# Mutating an antibody against a YqcC-like protein

The target was a YqcC-like domain-containing protein from Photobacterium.

Target sequence (residues named without a prefix): MDCYEKTTHLLARLEQQLRAQGLWQHSPPSEEALASTEPFAIDTLTCAEWLQWIFLPRMYHLIEERLMLPTQFNIYPYVEESARLEPELAAVLPLIAELDDWLGGANQ

Starting antibody Fv (heavy chain H: and light chain L:, each numbered sequentially): VH: QVQLVQSGAEVKKPGASVKVSCKASGYTFTNQLINWMRQAPGQGLEWMGWISANRGKTTYADKFQGRVTFTLDTSISTAYMELSRLRSDDTAVYYCARLYWLYRMLLYWGQGTLVTVSS VL: DVVMTQSPLSLPVTLGQPASISCRSSQSLMDIFNLNFLHWYLQKPGQSPQLLIYLASNRASGVPDRFSGSGSGTDFTLKISRVEAEDVGVYYCMQSIQIPLTFGQGTKLEIK

Predicted starting complex, target first:
Amino acid sequence: MDCYEKTTHLLARLEQQLRAQGLWQHSPPSEEALASTEPFAIDTLTCAEWLQWIFLPRMYHLIEERLMLPTQFNIYPYVEESARLEPELAAVLPLIAELDDWLGGANQ
Amino acid sequence: QVQLVQSGAEVKKPGASVKVSCKASGYTFTNQLINWMRQAPGQGLEWMGWISANRGKTTYADKFQGRVTFTLDTSISTAYMELSRLRSDDTAVYYCARLYWLYRMLLYWGQGTLVTVSS
Amino acid sequence: DVVMTQSPLSLPVTLGQPASISCRSSQSLMDIFNLNFLHWYLQKPGQSPQLLIYLASNRASGVPDRFSGSGSGTDFTLKISRVEAEDVGVYYCMQSIQIPLTFGQGTKLEIK
Repeated sequence: MDCYEKTTHLLARLEQQLRAQGLWQHSPPSEEALASTEPFAIDTLTCAEWLQWIFLPRMYHLIEERLMLPTQFNIYPYVEESARLEPELAAVLPLIAELDDWLGGANQ
Repeated sequence: QVQLVQSGAEVKKPGASVKVSCKASGYTFTNQLINWMRQAPGQGLEWMGWISANRGKTTYADKFQGRVTFTLDTSISTAYMELSRLRSDDTAVYYCARLYWLYRMLLYWGQGTLVTVSS
Repeated sequence: DVVMTQSPLSLPVTLGQPASISCRSSQSLMDIFNLNFLHWYLQKPGQSPQLLIYLASNRASGVPDRFSGSGSGTDFTLKISRVEAEDVGVYYCMQSIQIPLTFGQGTKLEIK
């Protein structure tokens, strides 16, 4: 299974979980909020919004264009901390850990 | 097709103000980030800031803070840049452009508006 | 502010020969995903700038494959493998890792 196929599978499961937990929005945030230069858009987006509107679209675009996937990142701590305010996020934590391990290991 | 059409060239005296318009053809004008850049003759590009078509929230580059004002008229899908207290070194072509938020890329540019400041 | 420095500022090239443009930033342009928020634009004579390369190495739609971008962190390069007459203009790098957005000084490519 190539790296794009496995990554697509993990992202599809993340989207599925966000929907199942009622965290999936039907209308996007403003483009000003989406264009934030702060890490995780922490000044303008919730963690669930960041996953849906920044992380997933960016990853899907990289996969579709066969571009280099991100490496050497760790989003689990941010999602875990955010679950204190959005308890429904706890359900995605195992998938986030799997994504972090997979993408971090893709450098190897 | 997204198009940005700017107002025509202007000649101004030092101390005056100029207001450049940028009309968007697009279904989501109220959700776009409209950026303003300028380019002095024979020189490079300089970012002046942006305005959110959604709420009119503005961000100005520090160099222009206090002299530039971005506004909107959403009824005609138009953004405006007004630069006050003009100096001769404000002579430049002024561009509007739409930023694509995913990678903060300037994808669609207006044709440019020459502003000449001379005595 | 992030300072972007291009070299050379003037680049005369013989038709069919390669060209190379350097862009250096005063700080890293990498985000938490190791994506480099560095983009290349071409401003042809009498025209507005147009996007050539995004995220350091990705060609925009419709850009010929003789254009390539490379680099990471603070050092980036735009290459044209075989210069054509339509490539004449001024090339700019731009960073968007943070506001204010900043451009390099431009590299004027001319056919000699």

Every structure and outcome here was computed by comparing predicted complexes, and none was measured.

## Mutant 1

H:L33N and L:I97R made predicted binding much weaker than in the starting design. H:Leu33 had rested against Glu31 and Glu32, while L:Ile97 had only grazed Thr37. The mutant could not be placed reliably on the target, so its contacts were unknown. Asparagine may have covered the glutamates' carbon stems less well than leucine, but either mutation could have been responsible.

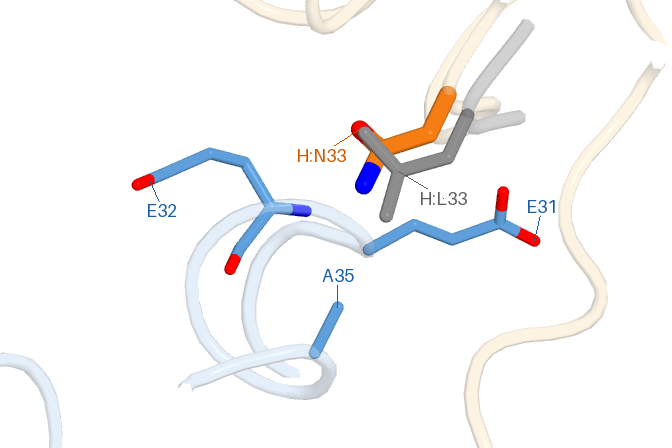
H:L33N beside Glu31, Glu32 and Ala35, with the old side chain gray, the new one orange and target residues blue. Only one of the repeated predictions is pictured each time, with dashes for its possible hydrogen bonds; the text follows the consensus of the predictions, so the two can differ.

## Mutant 2

With H:Y103E and L:N58F, the modelled interface deteriorated sharply. H:Tyr103 had lain against Arg58 and His61, hydrogen-bonding to the latter, and L:Asn58 had touched Leu67. No dependable binding arrangement emerged. Although glutamate could in principle pair with Arg58, it may have been a poor substitute for the ring's broad surface.

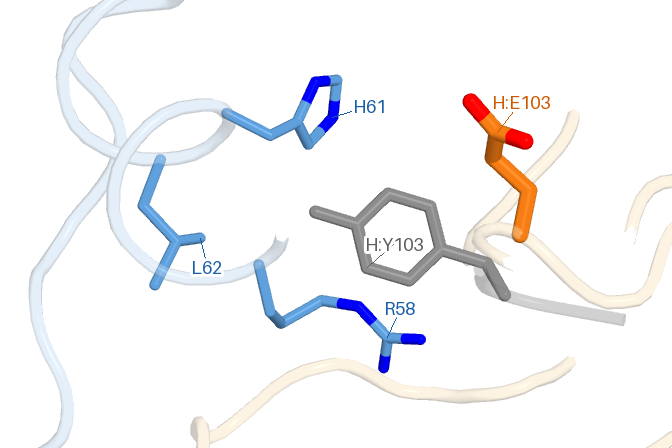
H:Y103E with the target's Arg58, His61 and Leu62.

## Mutant 3

Pairing L:L35M with L:Q98F weakened predicted binding greatly. Methionine met Arg58 and Leu62 as leucine had, and L:Phe98, like the glutamine, hardly reached Thr37. Elsewhere, H:Tyr103 came off Arg58 and L:Asn58 off Leu67, although H:Leu33 gained a backbone hydrogen bond to Glu31. Contacts at the mutated sites did not explain the drop.

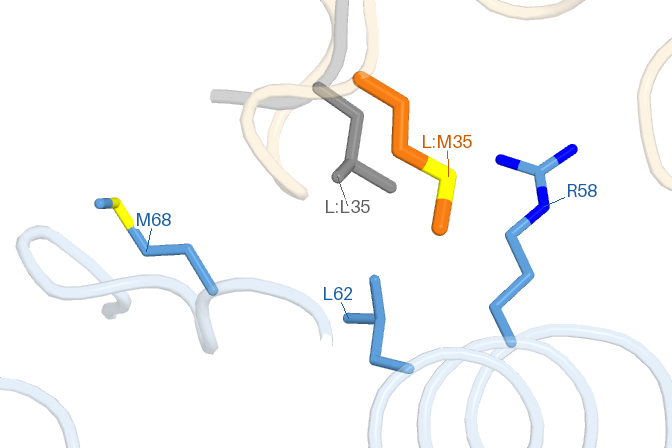
L:L35M with the target's Arg58, Leu62 and Met68.

## Mutant 4

H:L102S and L:F33I left predicted binding essentially unchanged, and the start remained the running best. Serine gave up leucine's packing against Pro57, Arg58 and His61 but kept the backbone hydrogen bond to Arg58. L:Ile33 still met Trp50, Phe55 and Phe73, trading Pro70 for Arg58, which suggested that this aromatic patch could accept another hydrophobic shape. New contacts from L:Asn34 to Pro70 and L:Phe37 to Arg58 may have offset the losses.

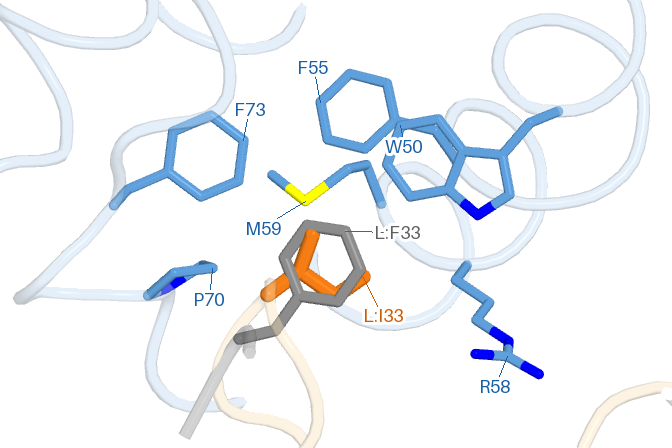
L:F33I among the target's Trp50, Phe55, Arg58, Pro70 and Phe73.

## Mutant 5

The modelled interface deteriorated badly under H:S52P and L:S96K. H:Ser52 had sat against Glu32, which proline only brushed, and L:Lys96 found no stable partner where serine had skimmed Thr37. H:Lys57 lost its salt bridge to Glu32, while H:Trp101 left Glu31 and Ala35 and gained Pro57. Proline's rigid backbone may have distorted its loop, though the lysine could also have contributed.

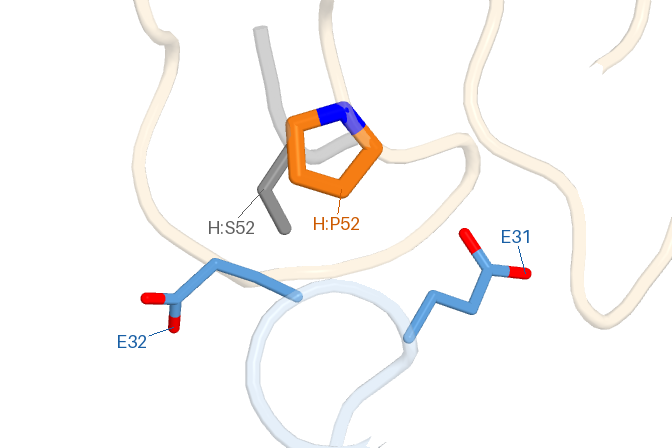
H:S52P beside the target's Glu31 and Glu32.

## Mutant 6

With H:S52D and H:R55N, the modelled interface improved, and both mutations entered the running best. H:Asp52 kept serine's contact with Glu32 and added hydrogen bonds to the backbone of Glu31 and Glu32. H:Asn55 hydrogen-bonded to Ser30, whereas arginine had lacked a steady partner. H:Trp50 also reached Ala35, while H:Arg98 lost its salt bridge to Glu31.

An aspartate beside two glutamates might seem unpromising. However, those glutamates began a helix, where exposed backbone NH groups often welcome a carboxylate. Such capping plausibly helped, although its effect was not separated from that of H:Asn55.

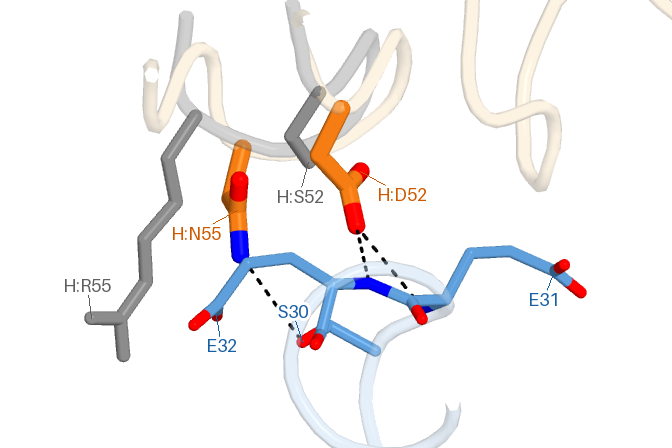
H:S52D and H:R55N with the target's Ser30, Glu31 and Glu32.

## Mutant 7

H:L33F and L:L35Y gave far weaker predicted binding than the new running best. H:Leu33 had contacted Glu31 and Glu32, and L:Leu35 had contacted Arg58 and Leu62. The larger rings may have crowded one or both sites, but the mutant complex was too uncertain to show this.

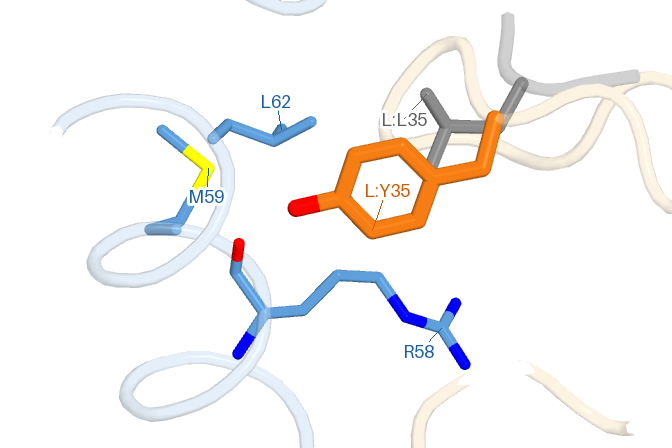
L:L35Y overlaid on the earlier pose, near Arg58, Met59 and Leu62.

## Mutant 8

Predicted binding was weaker after H:R104M and L:I97Q. H:Arg104 had stretched along Ala35 and Thr37 and hydrogen-bonded to the Ser36 backbone, despite lying near the similarly charged Arg58. Methionine kept only Ala35, and L:Gln97 stayed as marginal to Thr37 as isoleucine had been. H:Trp101 also lost Ala35, and H:Tyr103 lost Arg58. The arginine's contacts may have been worth more than relief from charge repulsion.

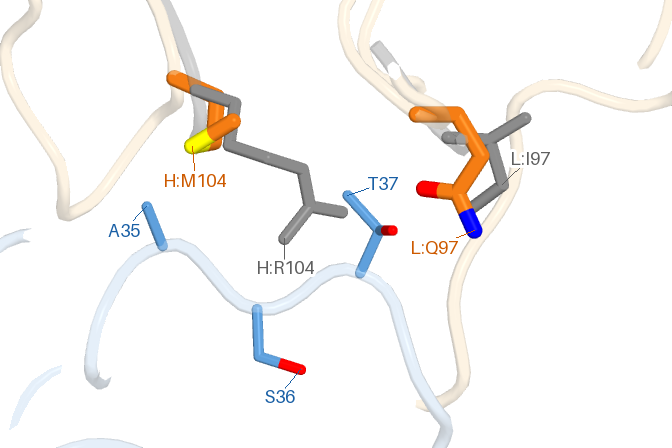
H:R104M and L:I97Q with the target's Ala35, Ser36 and Thr37.

## Mutant 9

H:Q32I and H:Y100D strengthened predicted binding and were carried forward in the running best. H:Ile32 only grazed Glu31, as glutamine had, and neither H:Tyr100 nor H:Asp100 held a lasting target contact. Farther away, L:Phe33 gained Ile75 and L:Leu35 lost Leu62. These contacts offered no clear explanation, though an indirect effect on loop shape was possible.

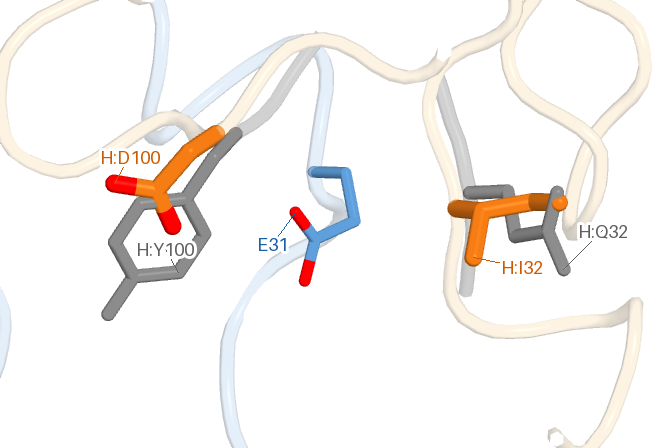
H:Q32I and H:Y100D with the target's Glu31.

## Mutant 10

Combining H:D52G with L:I99H caused the modelled interface to deteriorate. Glycine lost the aspartate's packing and its hydrogen bonds to the Glu31 and Glu32 backbone, while L:His99, like isoleucine, scarcely met Thr37. H:Trp101, H:Leu102 and H:Tyr103 each shed a contact, and the return of the H:Arg98 salt bridge to Glu31 did not compensate. The result was consistent with a useful helix cap.

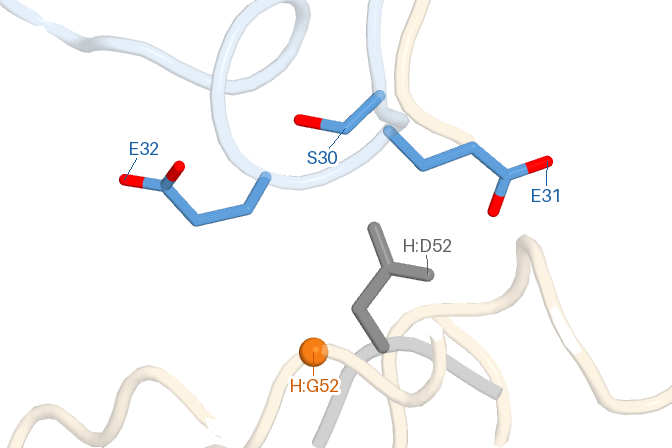
H:D52G beside the target's Ser30, Glu31 and Glu32.

## Mutant 11

After H:R104G and L:I32N, predicted binding was far weaker. The mutations removed the arginine that had spanned Ala35 to Thr37 and the isoleucine that had leaned on Phe40, and the antibody found no convincing placement. Glycine may have loosened its loop, and polar asparagine was probably a poorer neighbour for Phe40.

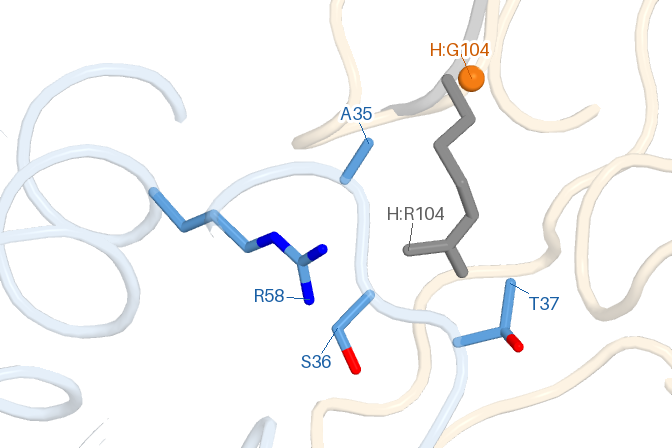
H:R104G overlaid on the earlier pose, near Ala35, Ser36, Thr37 and Arg58.

## Mutant 12

H:N31L with H:D52N brought a large deterioration in the modelled interface. H:Leu31 remained at the fringe of Glu31, like the asparagine before it. H:Asn52 still touched Glu32 and hydrogen-bonded to it and Ser30, but the aspartate's pair of bonds to the backbone was not retained. Both H:Trp50 and H:Trp101 lost Ala35. A neutral amide may have capped the helix less well, although a cost from the leucine could not be excluded.

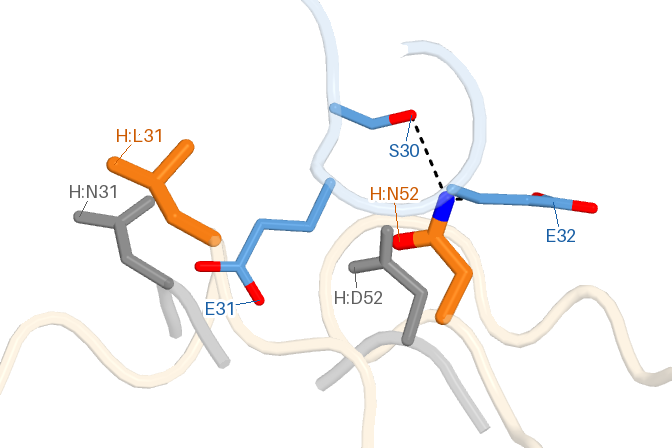
H:D52N and H:N31L with the target's Ser30, Glu31 and Glu32.

## Mutant 13

Predicted binding became much weaker with H:K57H and H:Y103Q. Histidine replaced lysine's salt bridge to Glu32 with a hydrogen bond. Glutamine preserved tyrosine's packing and hydrogen bond at His61 but no longer covered Arg58. Elsewhere, new hydrogen bonds formed to Ser30 and Glu31, while packing was lost at Ala35, Thr37 and His61. Hydrogen bonds apparently could not replace the charge pair, the ring or both.

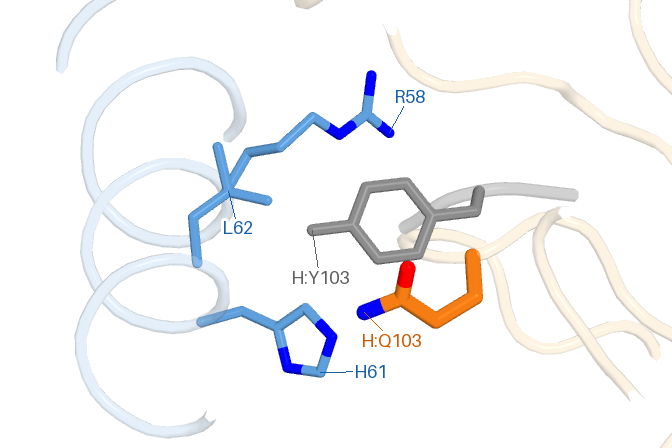
H:Y103Q with the target's Arg58, His61 and Leu62.

## Mutant 14

Under H:N31D and H:W101E, the modelled interface deteriorated severely. H:Asn31 had only skimmed Glu31, but H:Trp101 had spread across Glu31, Leu34, Ala35, Trp53, Ile54 and Pro57. No trustworthy complex was obtained. Glutamate probably suited that largely nonpolar surface poorly, and both new acids risked repulsion from Glu31.

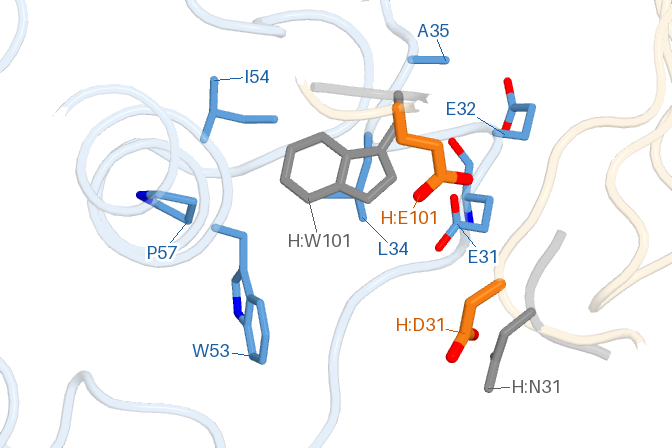
H:W101E and H:N31D overlaid on the earlier pose, near Glu31, Leu34, Ala35, Trp53, Ile54 and Pro57.

## Mutant 15

H:L102Y and H:R104T greatly weakened predicted binding. H:Leu102 had fitted against Pro57, Arg58 and His61, and H:Arg104 had bonded to the Ser36 backbone. The mutant's position was too uncertain to assign new contacts. Tyrosine may have been too bulky against the helix, or threonine too short to reach Ser36.

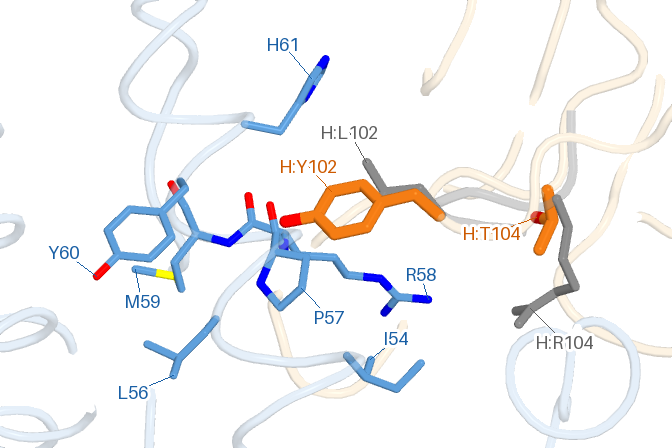
H:L102Y and H:R104T overlaid on the earlier pose, near Ile54, Pro57, Arg58 and His61.

## Mutant 16

H:I32R and L:Y54L together made predicted binding weaker. H:Arg32 turned a glancing contact with Glu31 into a salt bridge. However, L:Leu54 hardly reached His61 and Leu67, where the framework tyrosine had rested, and H:Trp101 lost Ala35. The lost packing seemed to outweigh the added charge pair.

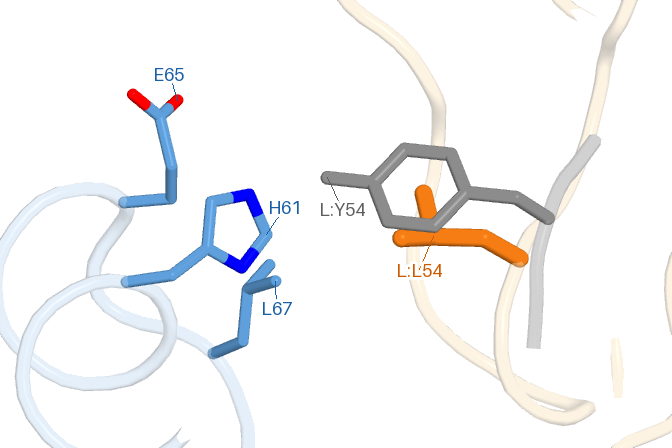
L:Y54L with the target's His61, Glu65 and Leu67.

## Mutant 17

The modelled interface deteriorated steeply with H:L102F and L:F33S. L:Phe33 had nestled among Trp50, Phe55, Pro70, Phe73 and Ile75, and H:Leu102 against Pro57, Arg58 and His61. No reliable arrangement remained. Since mutant 4 had tolerated changes at both sites, the likely problems were excess bulk from H:Phe102, too little hydrophobic surface from L:Ser33, or both.

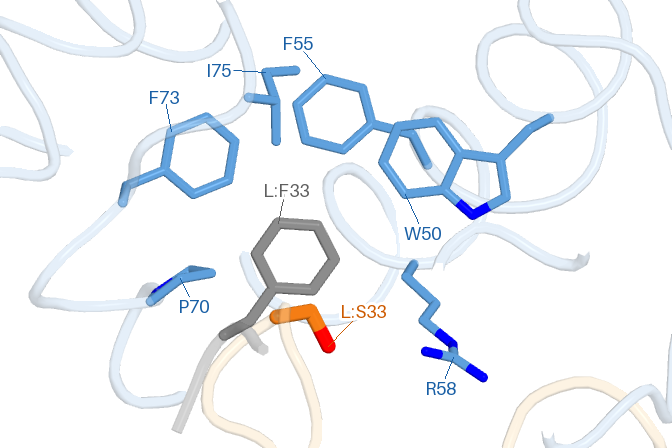
L:F33S overlaid on the earlier pose, among Trp50, Phe55, Pro70, Phe73 and Ile75.

## The final design

The best design overall was mutant 9, which carried H:Q32I, H:S52D, H:R55N and H:Y100D. Its predicted binding was far stronger than that of the start, and its interface was modelled with confidence.

Final sequence: VH: QVQLVQSGAEVKKPGASVKVSCKASGYTFTNILINWMRQAPGQGLEWMGWIDANNGKTTYADKFQGRVTFTLDTSISTAYMELSRLRSDDTAVYYCARLDWLYRMLLYWGQGTLVTVSS VL: DVVMTQSPLSLPVTLGQPASISCRSSQSLMDIFNLNFLHWYLQKPGQSPQLLIYLASNRASGVPDRFSGSGSGTDFTLKISRVEAEDVGVYYCMQSIQIPLTFGQGTKLEIK

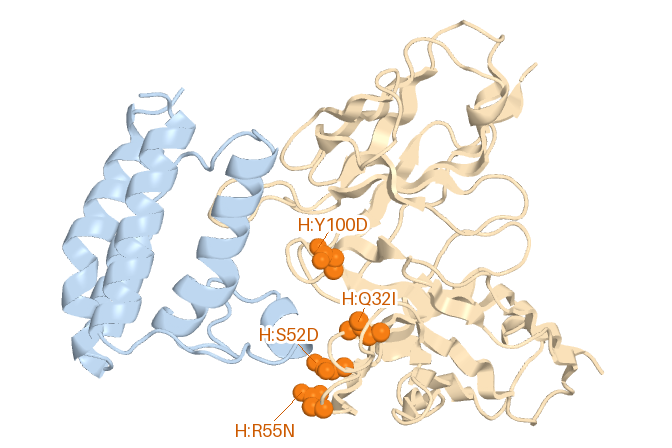
The final complex, with the target pale blue, the antibody pale orange and side chains that differ from the start as orange spheres.

## What this target wants from a binder

Because mutations came in pairs, preferences at single positions were inferences. At Glu31 and Glu32, the predictions favored a short carboxylate, H:Asp52, to engage the backbone, with positive H:Lys57 pairing with Glu32 and aliphatic H:Leu33 alongside. They also favored keeping H:Asn55, H:Ile32 and H:Asp100, though none was a main contact in the final model.

The target's nonpolar patches were best served by a large ring at H:Trp101 and a hydrophobic side chain at L:Phe33. Around Arg58 and His61, the favored design placed aromatic H:Tyr103 and L:Tyr54, a salt bridge from L:Asp31, and nothing bulkier than leucine at H:Leu102. A long hydrogen-bond donor, H:Arg104, reached the Ser36 backbone.

The predictions argued against putting polar residues on the hydrophobic patches, enlarging interface leucines into rings, or giving up existing packing for an extra hydrogen bond or salt bridge.